# Mutating a nanobody against Cmr5

The target was the CRISPR type III-B/RAMP module-associated protein Cmr5, from Bacillota.

Target sequence: MKQVCEKENNKTKTEYRALVRSLPSMIQTNGFAAVIAFLYAKRLKNTPHQKVYQTIFDWLKQQGILNSSDKEFIEAVTKQNRDGYKRMTWETMSLLDWLKRFAEGMIEVEPIKRQEAE

Starting nanobody, numbered sequentially: QVQLQESGGGLVQPGGSLRLSCAASGFTSGLYIMSWVRQAPGEGREWVSSILTNTAFAYYDDSVKGRFTIARDNVKNTLYLLMDSLKSDDTAVYYCTTLRKLGASRGSETVWGQGTQVTVSS

The two are predicted to dock like this:
């Protein structure tokens, strides 16, 4: 059977976990745009920084905050007005918390919600 | 609506192998964690393994590390659990489940399959 999941070594997963844990406080201290610039500067191929950078970009497009046609995340961030910036920050904080739980191997057998119906 | 259907369970001798499949349909765009969870008779549910759909990072419970492998076919949206070196303690109904990230104020959405029975007995 062809394995299509994890090819990354344990060091990469450890670095990813550390990064996802640290980013929320960096956003609170330095601001969202500074953190995206930090990830951009570190985004070497197949690094945890590139994986997180791309995941945030895709997420914000999916939430309708960034356009699905945007090609460059760092440029898309600079085009946002104050409300867009706040929305990007809020959604990214939520995403990072979710990714942190997964990266820590904390998959609950009893979900937070079984069906979204609130 | 995501729908999940497991298959591949059965009766196997200790030391044997099985491959479970979970066919997923109705996926919409999104960020998902796909997981295997098992439940033995009279026991609570026990997490076995998970994979995040966008990174392919996989995680395992300590009791199955080195023996089980989770894999996903992104084209077919099928999740696999390759089980080697099976022990009687692995006897359980195995469920496929998805957890979908929703927007910041909306939480998460979980779907479960019907389960497939794995029995390890001589």
């Amino acid at each position: 059977m062809k394995q299509v999941c994890e090819k990354e070594n344990n060091k990469t997963k450890t670095e990813y976990r550390a990064l996802v844990r640290s980013l929320p406080s960096m956003i609170q201290t330095n601001g969202f745009a500074a953190v995206i610039a930090f990830l951009y500067a570190k985004r070497l191929k197949n690094t945890p920084h590139q994986k997180v950078y791309q995941t945030i970009f895709d997420w914000l497009k999916q939430q309708g905050i960034l356009n699905s046609s945007d090609k460059e995340f760092i440029e898309a961030v600079t085009k946002q007005n104050r409300d867009g910036y706040k929305r990007m920050t809020w959604e990214t904080m939520s995403l990072l918390d979710w990714l942190k739980r997964f990266a820590e191997g904390m998959i609950e057998v009893e979900p937070i919600k079984r069906q979204e119906a609130e | 609506q995501v729908q999940l259907q497991e298959s591949g369970g059965g009766l196997v001798q200790p030391g044997g192998s099985l491959r479970l499949s979970c066919a997923a349909s109705g996926f919409t765009s999104g960020l998902y964690i796909m997981s295997w969870v098992r439940q033995a008779p009279g026991e609570g549910r026990e997490w076995v393994s998970s994979i995040l759909t966008n990174t392919a990072f996989a995680y395992y419970d300590d009791s199955v590390k080195g023996r089980f492998t989770i894999a996903r076919d992104n084209v077919k949206n099928t999740l696999y659990l390759l089980m080697d070196s099976l022990k009687s303690d692995d006897t359980a109904v195995y469920y496929c489940t998805t957890l979908r990230k929703l927007g910041a104020s909306r939480g998460s959405e979980t779907v479960w399959g019907q389960g497939t029975q794995v029995t390890v007995s001589s």

All structures and binding effects described here were predicted by computation, and none was measured in an experiment.

Variant 1. Histidine in place of Ser29, in CDR1, left predicted affinity about the same. The serine had only grazed target Gln62, and the histidine found no lasting partner. The nanobody shifted and its Trp112 met target Val109, to no net benefit. The starting design remained the template, the best design so far and the basis for the next variant.

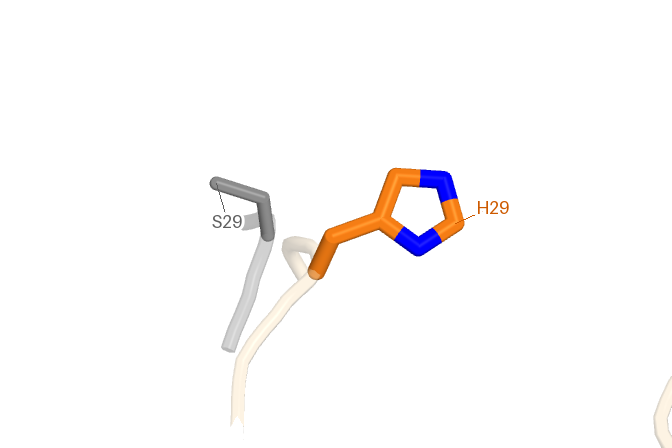
Histidine (orange) in place of Ser29 (gray), with the old binder laid onto the new pose and no target residue (blue in other close-ups) near enough to draw. The close-ups each come from a single predicted structure, whose polar contacts are dashed; the text goes by what most predictions agree on, which may be fewer bonds.

Variant 2. With histidine in place of Arg106, in CDR3, the modelled interaction was essentially unchanged. Neither side chain kept a contact with the target, which probably explains why giving up the arginine's charge mattered little. The template was kept.

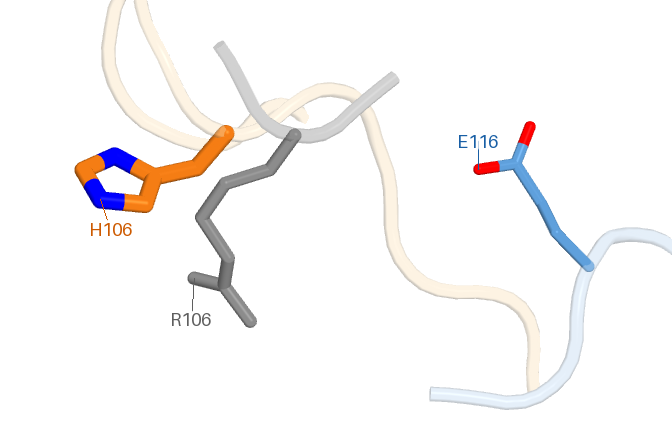
Histidine in place of Arg106, shown with target Glu116.

Variant 3. Isoleucine in place of Thr110, in CDR3, was predicted to strengthen binding. The threonine had brushed target Pro111 and Lys113, whereas the isoleucine brushed Glu108. Elsewhere, binder Trp47 settled against target Gly105, and binder Tyr59 gained a hydrogen bond to the backbone of target Lys13, so the benefit may have been indirect. This variant became the template.

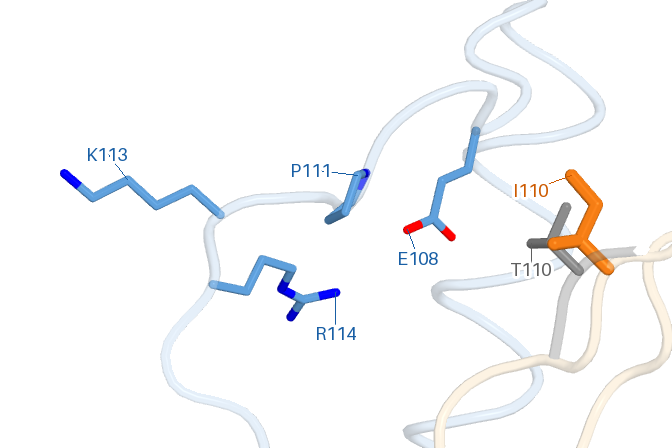
Isoleucine in place of Thr110, with target Glu108, Pro111, Lys113 and Arg114.

Variant 4. Predicted affinity rose with glutamate in place of Leu99, in CDR3. The leucine had hardly reached target Trp98. The glutamate lay against that tryptophan, hydrogen-bonded to it and formed a salt bridge with target Arg101, while binder Ile110 closed on target Glu108. A carboxylate seems well suited to a spot offering both a hydrogen-bond donor and a positive charge. The template now carried Glu99 and Ile110.

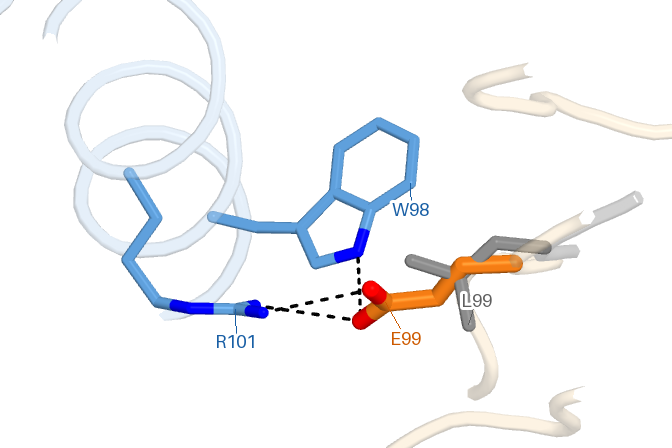
Glutamate in place of Leu99, with target Trp98 and Arg101.

Variant 5. Valine in place of Ala58, in CDR2, weakened the modelled interaction and was not kept. The alanine's backbone hydrogen bond to target Lys13 gave way to packing against target Glu6 and Glu8, and binder contacts with target Arg17, Glu108 and Val109 were lost. A hydrophobic group beside two acidic residues was probably a poor exchange for that bond.

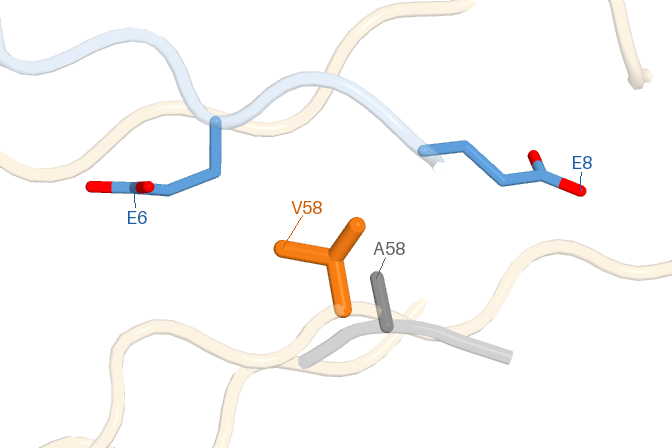
Valine in place of Ala58, with target Glu6 and Glu8.

Variant 6. Tyrosine in place of Ile51 and tryptophan in place of Leu52, both in CDR2, together lowered predicted affinity. Position 51 traded a faint contact with target Phe102 for packing on Cys5. Leu52 had rested on target Trp98, Leu99 and Phe102, whereas the tryptophan met Tyr16, Phe102 and Ala103. The binder moved, gaining some contacts but pulling its Ser50 and Phe57 off target Phe102. The larger rings may have fitted poorly, though neither mutation could be blamed alone.

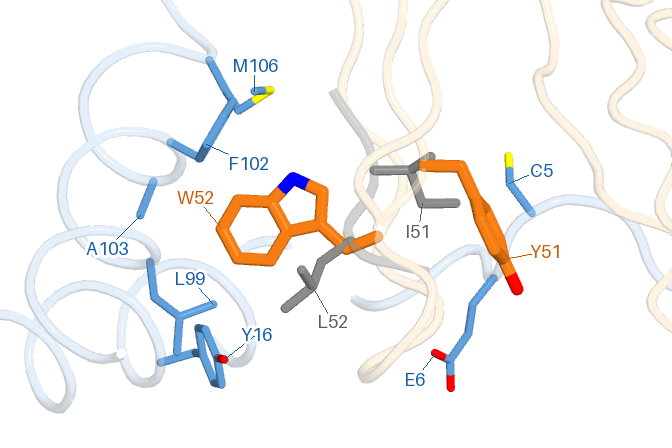
Tyrosine in place of Ile51 and tryptophan in place of Leu52, with target residues including Cys5, Tyr16, Phe102 and Ala103.

Variant 7. Proline in place of Arg100, in CDR3, was predicted to weaken binding greatly. The arginine had made only glancing contact with target Gln62 and Trp98, and the variant could not be placed reliably on the target. Those contacts do not explain such a loss, but proline restricts the backbone and may have distorted the loop.

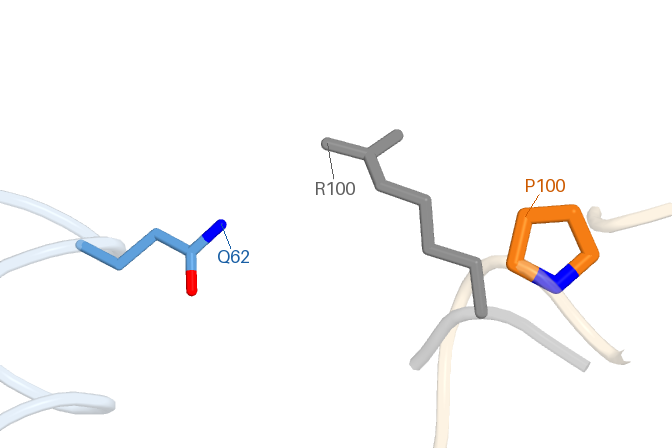
Proline in place of Arg100, laid onto the template's pose, with target Gln62.

Variant 8. With isoleucine in place of Leu52, predicted affinity fell sharply. Of the leucine's target partners, Trp98, Leu99 and Phe102, only the last remained. The binder slid into new contacts with target Met1, Lys51 and Gln62, and its losses included the hydrogen bond from Tyr59 to target Lys13. Isoleucine is the same size as leucine but branches nearer the backbone, so this hydrophobic patch appeared sensitive to shape.

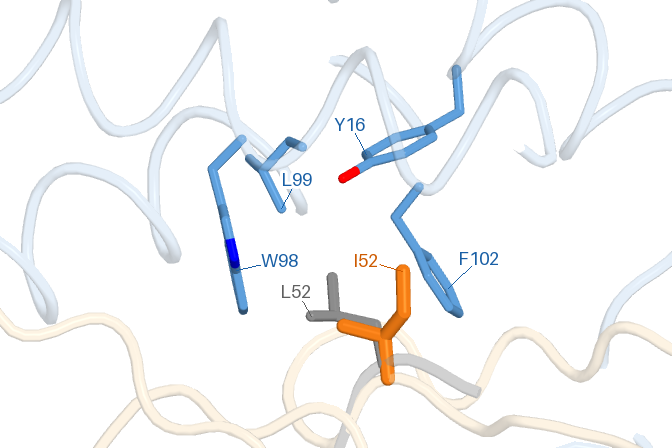
Isoleucine in place of Leu52, with target Tyr16, Trp98, Leu99 and Phe102.

Variant 9. Valine in place of Ser105, in CDR3, made no real difference to predicted binding. The serine's contact with target Trp90 loosened with valine, while the backbone of binder Leu102 gained a hydrogen bond to target Gln63. The two effects may have cancelled, and the template kept its serine.

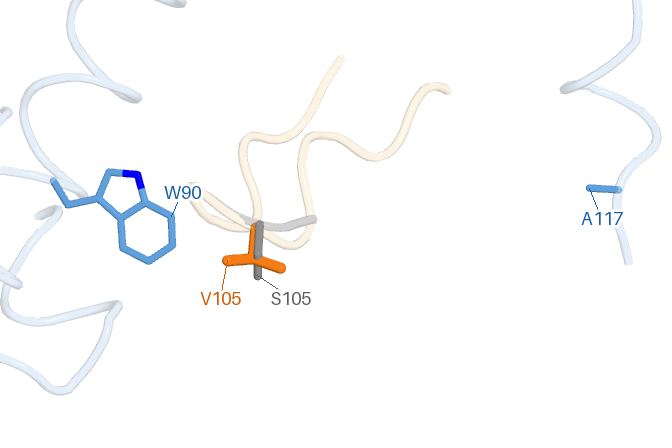
Valine in place of Ser105, with target Trp90 and Ala117.

Variant 10. Tyrosine in place of Ser35, in CDR1, made the modelled interaction weaker. The serine had just reached target Ile107, and the tyrosine packed against it, so the contacts do not account for the result. One possibility is that the ring was too bulky for its surroundings in the nanobody.

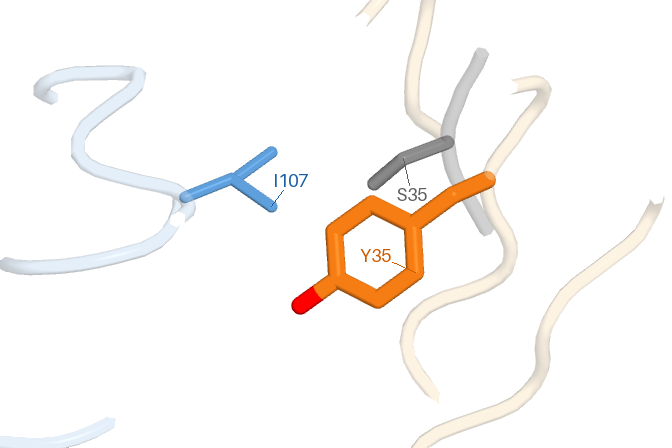
Tyrosine in place of Ser35, with target Ile107.

Variant 11. With serine in place of Asn54, in CDR2, predicted affinity held level. The shorter side chain lost the asparagine's hydrogen bond to target Thr55. New contacts may have compensated: binder Phe57 met target Glu8, binder Ala71 met target Cys5, and the backbones of binder Arg72 and target Val4 formed a hydrogen bond. The mutation was not carried forward.

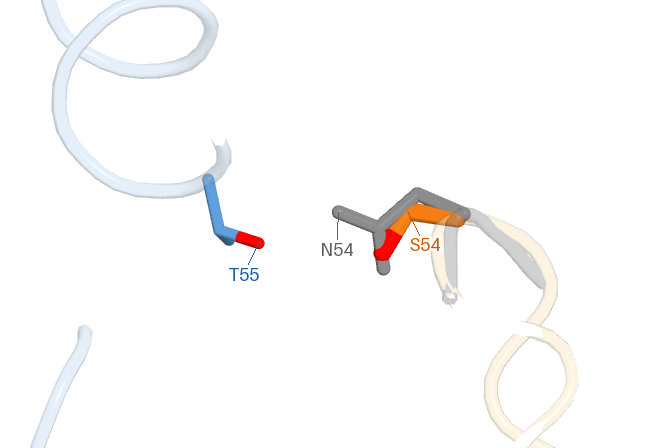
Serine in place of Asn54, with target Thr55.

Variant 12. Tryptophan in place of Tyr59, in CDR2, was predicted to weaken binding. The new ring still lay against target Lys13, Phe102 and Ala103, but it lost the contact with Arg17 and the hydrogen bond to the Lys13 backbone. Binder Ile110 also came away from target Glu108. Aromatic packing alone was apparently no substitute for tyrosine's combination of ring and hydroxyl.

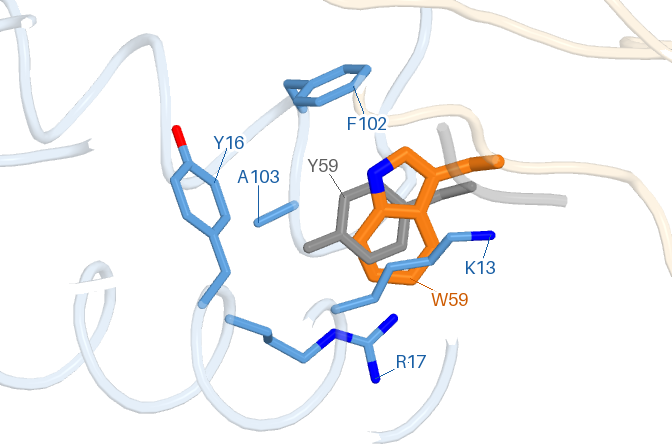
Tryptophan in place of Tyr59, with target Lys13, Tyr16, Arg17, Phe102 and Ala103.

Variant 13. Arginine in place of Gly30, in CDR1, made the modelled interaction far weaker. The glycine had skimmed target Gln62, and no dependable binding arrangement emerged for the variant. There may have been no room for a long side chain, or the loop may have needed glycine's flexibility.

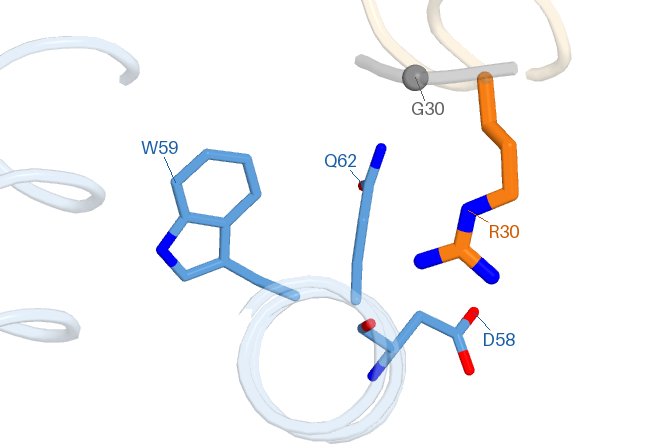
Arginine in place of Gly30, laid onto the template's pose, with target Asp58, Trp59 and Gln62.

Variant 14. With isoleucine in place of Leu31, in CDR1, and valine in place of Glu99, in CDR3, predicted affinity fell steeply. Ile31 kept the leucine's contact with target Trp98 and added target Trp59 and a backbone hydrogen bond to Gln62. Val99, however, scarcely reached target Trp98 and could make neither the glutamate's hydrogen bond nor its salt bridge. The binder shifted, losing further interactions with target Lys13, Arg17 and Gly105. Removal of the carboxylate is a plausible cause, given variant 4, but the two mutations were not tested separately.

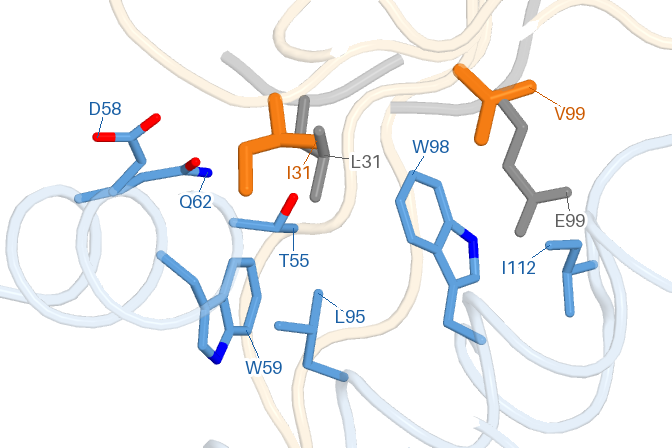
Isoleucine in place of Leu31 and valine in place of Glu99, with target residues including Trp59, Gln62 and Trp98.

Variant 15. With phenylalanine in place of Lys101 and threonine in place of Ile110, both in CDR3, the modelled interaction got stronger. The phenylalanine gave up the lysine's hydrogen bond to target Ser94, but still packed against target Trp59, Ser94 and Trp98 and also reached Leu95. The restored Thr110 touched target Glu108 only lightly, and binder Ser108 lost its hydrogen bond to target Trp98. An aromatic ring probably suits this largely hydrophobic patch better than a charged side chain, although its effect was not isolated. Both mutations entered the template.

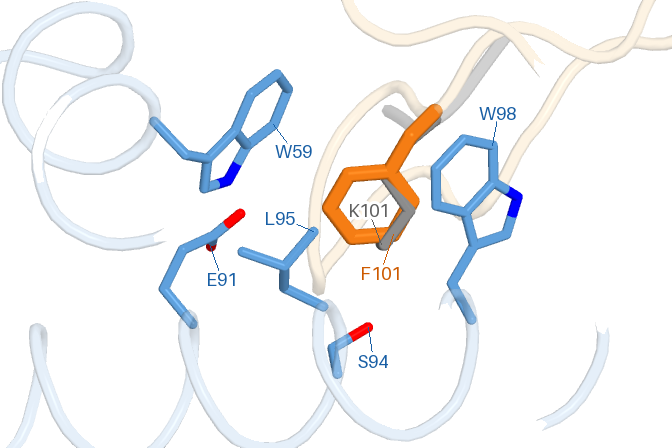
Phenylalanine in place of Lys101, with target Trp59, Glu91, Ser94, Leu95 and Trp98.

Variant 16. Alanine in place of Leu102, in CDR3, lowered predicted affinity. The leucine had made marginal contact with target Trp59 and Gln63, and the alanine kept only the first, while binder Phe57 gained a contact with target Lys13. These small differences leave the loss largely unexplained.

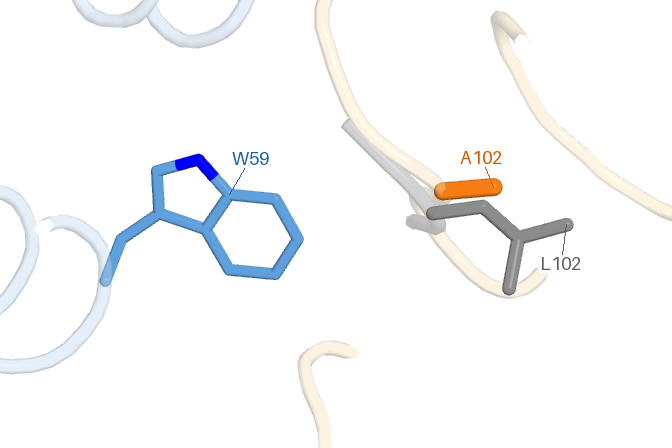
Alanine in place of Leu102, with target Trp59.

Variant 17. Histidine in place of Gly103, in CDR3, was predicted to weaken binding severely. The glycine had sat lightly against target Trp59, Glu91 and Ser94. The histidine lay on target Gln63 instead, and binder Arg45 lost contact with target Pro111. The loop may pass too close to the target's helices here to accommodate a ring.

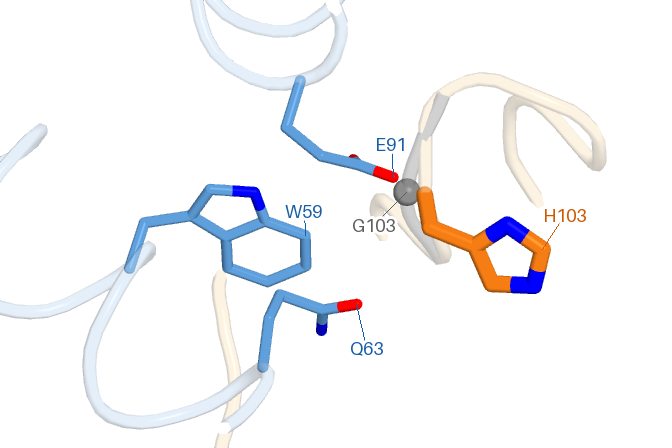
Histidine in place of Gly103, with target Trp59, Gln63 and Glu91.

The best design overall was variant 15, with a confidently modelled interface and a predicted affinity far above that of the start. Because position 110 had returned to threonine, it differed from the start only by glutamate in place of Leu99 and phenylalanine in place of Lys101.

Final sequence: QVQLQESGGGLVQPGGSLRLSCAASGFTSGLYIMSWVRQAPGEGREWVSSILTNTAFAYYDDSVKGRFTIARDNVKNTLYLLMDSLKSDDTAVYYCTTERFLGASRGSETVWGQGTQVTVSS

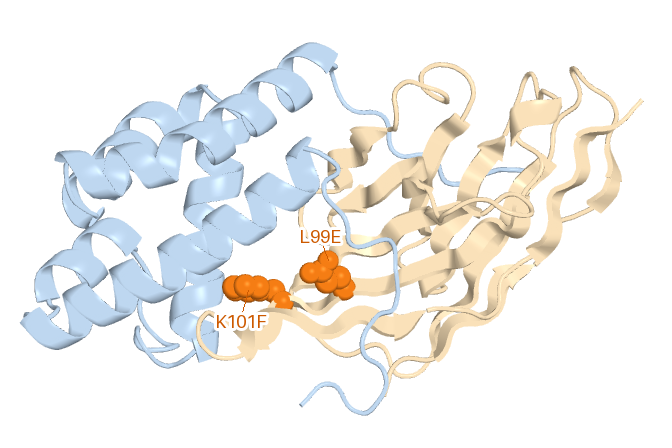
The final complex, with the target in pale blue, the binder in pale orange and the changed side chains, Glu99 and Phe101, as orange spheres.

The predictions favored a binder that covers the helical surface around target Trp98 and Phe102 with hydrophobic side chains, here Leu31, Ile33, Leu52, Phe57 and Tyr59. In CDR3, they favored an acidic residue at 99, paired with target Trp98 and Arg101, and probably an aromatic ring at 101, against target Trp59, Leu95 and Trp98. In CDR2, they favored leucine's shape at 52, along with alanine at 58 and tyrosine at 59, both hydrogen-bonded to target Lys13. Binder Ala104 extended the interface to target Trp90 and Glu91, while framework residues Val37, Arg45, Trp47 and Trp112 held the target loop from Gly105 to Pro111.

The predictions disfavored large side chains at binder Gly30 and Gly103, proline at 100, added bulk at 35, 58 or 59, isoleucine at 52 and trimming Leu102 to alanine. Several of these positions hardly touched the target, so light contact did not make a residue safe to mutate.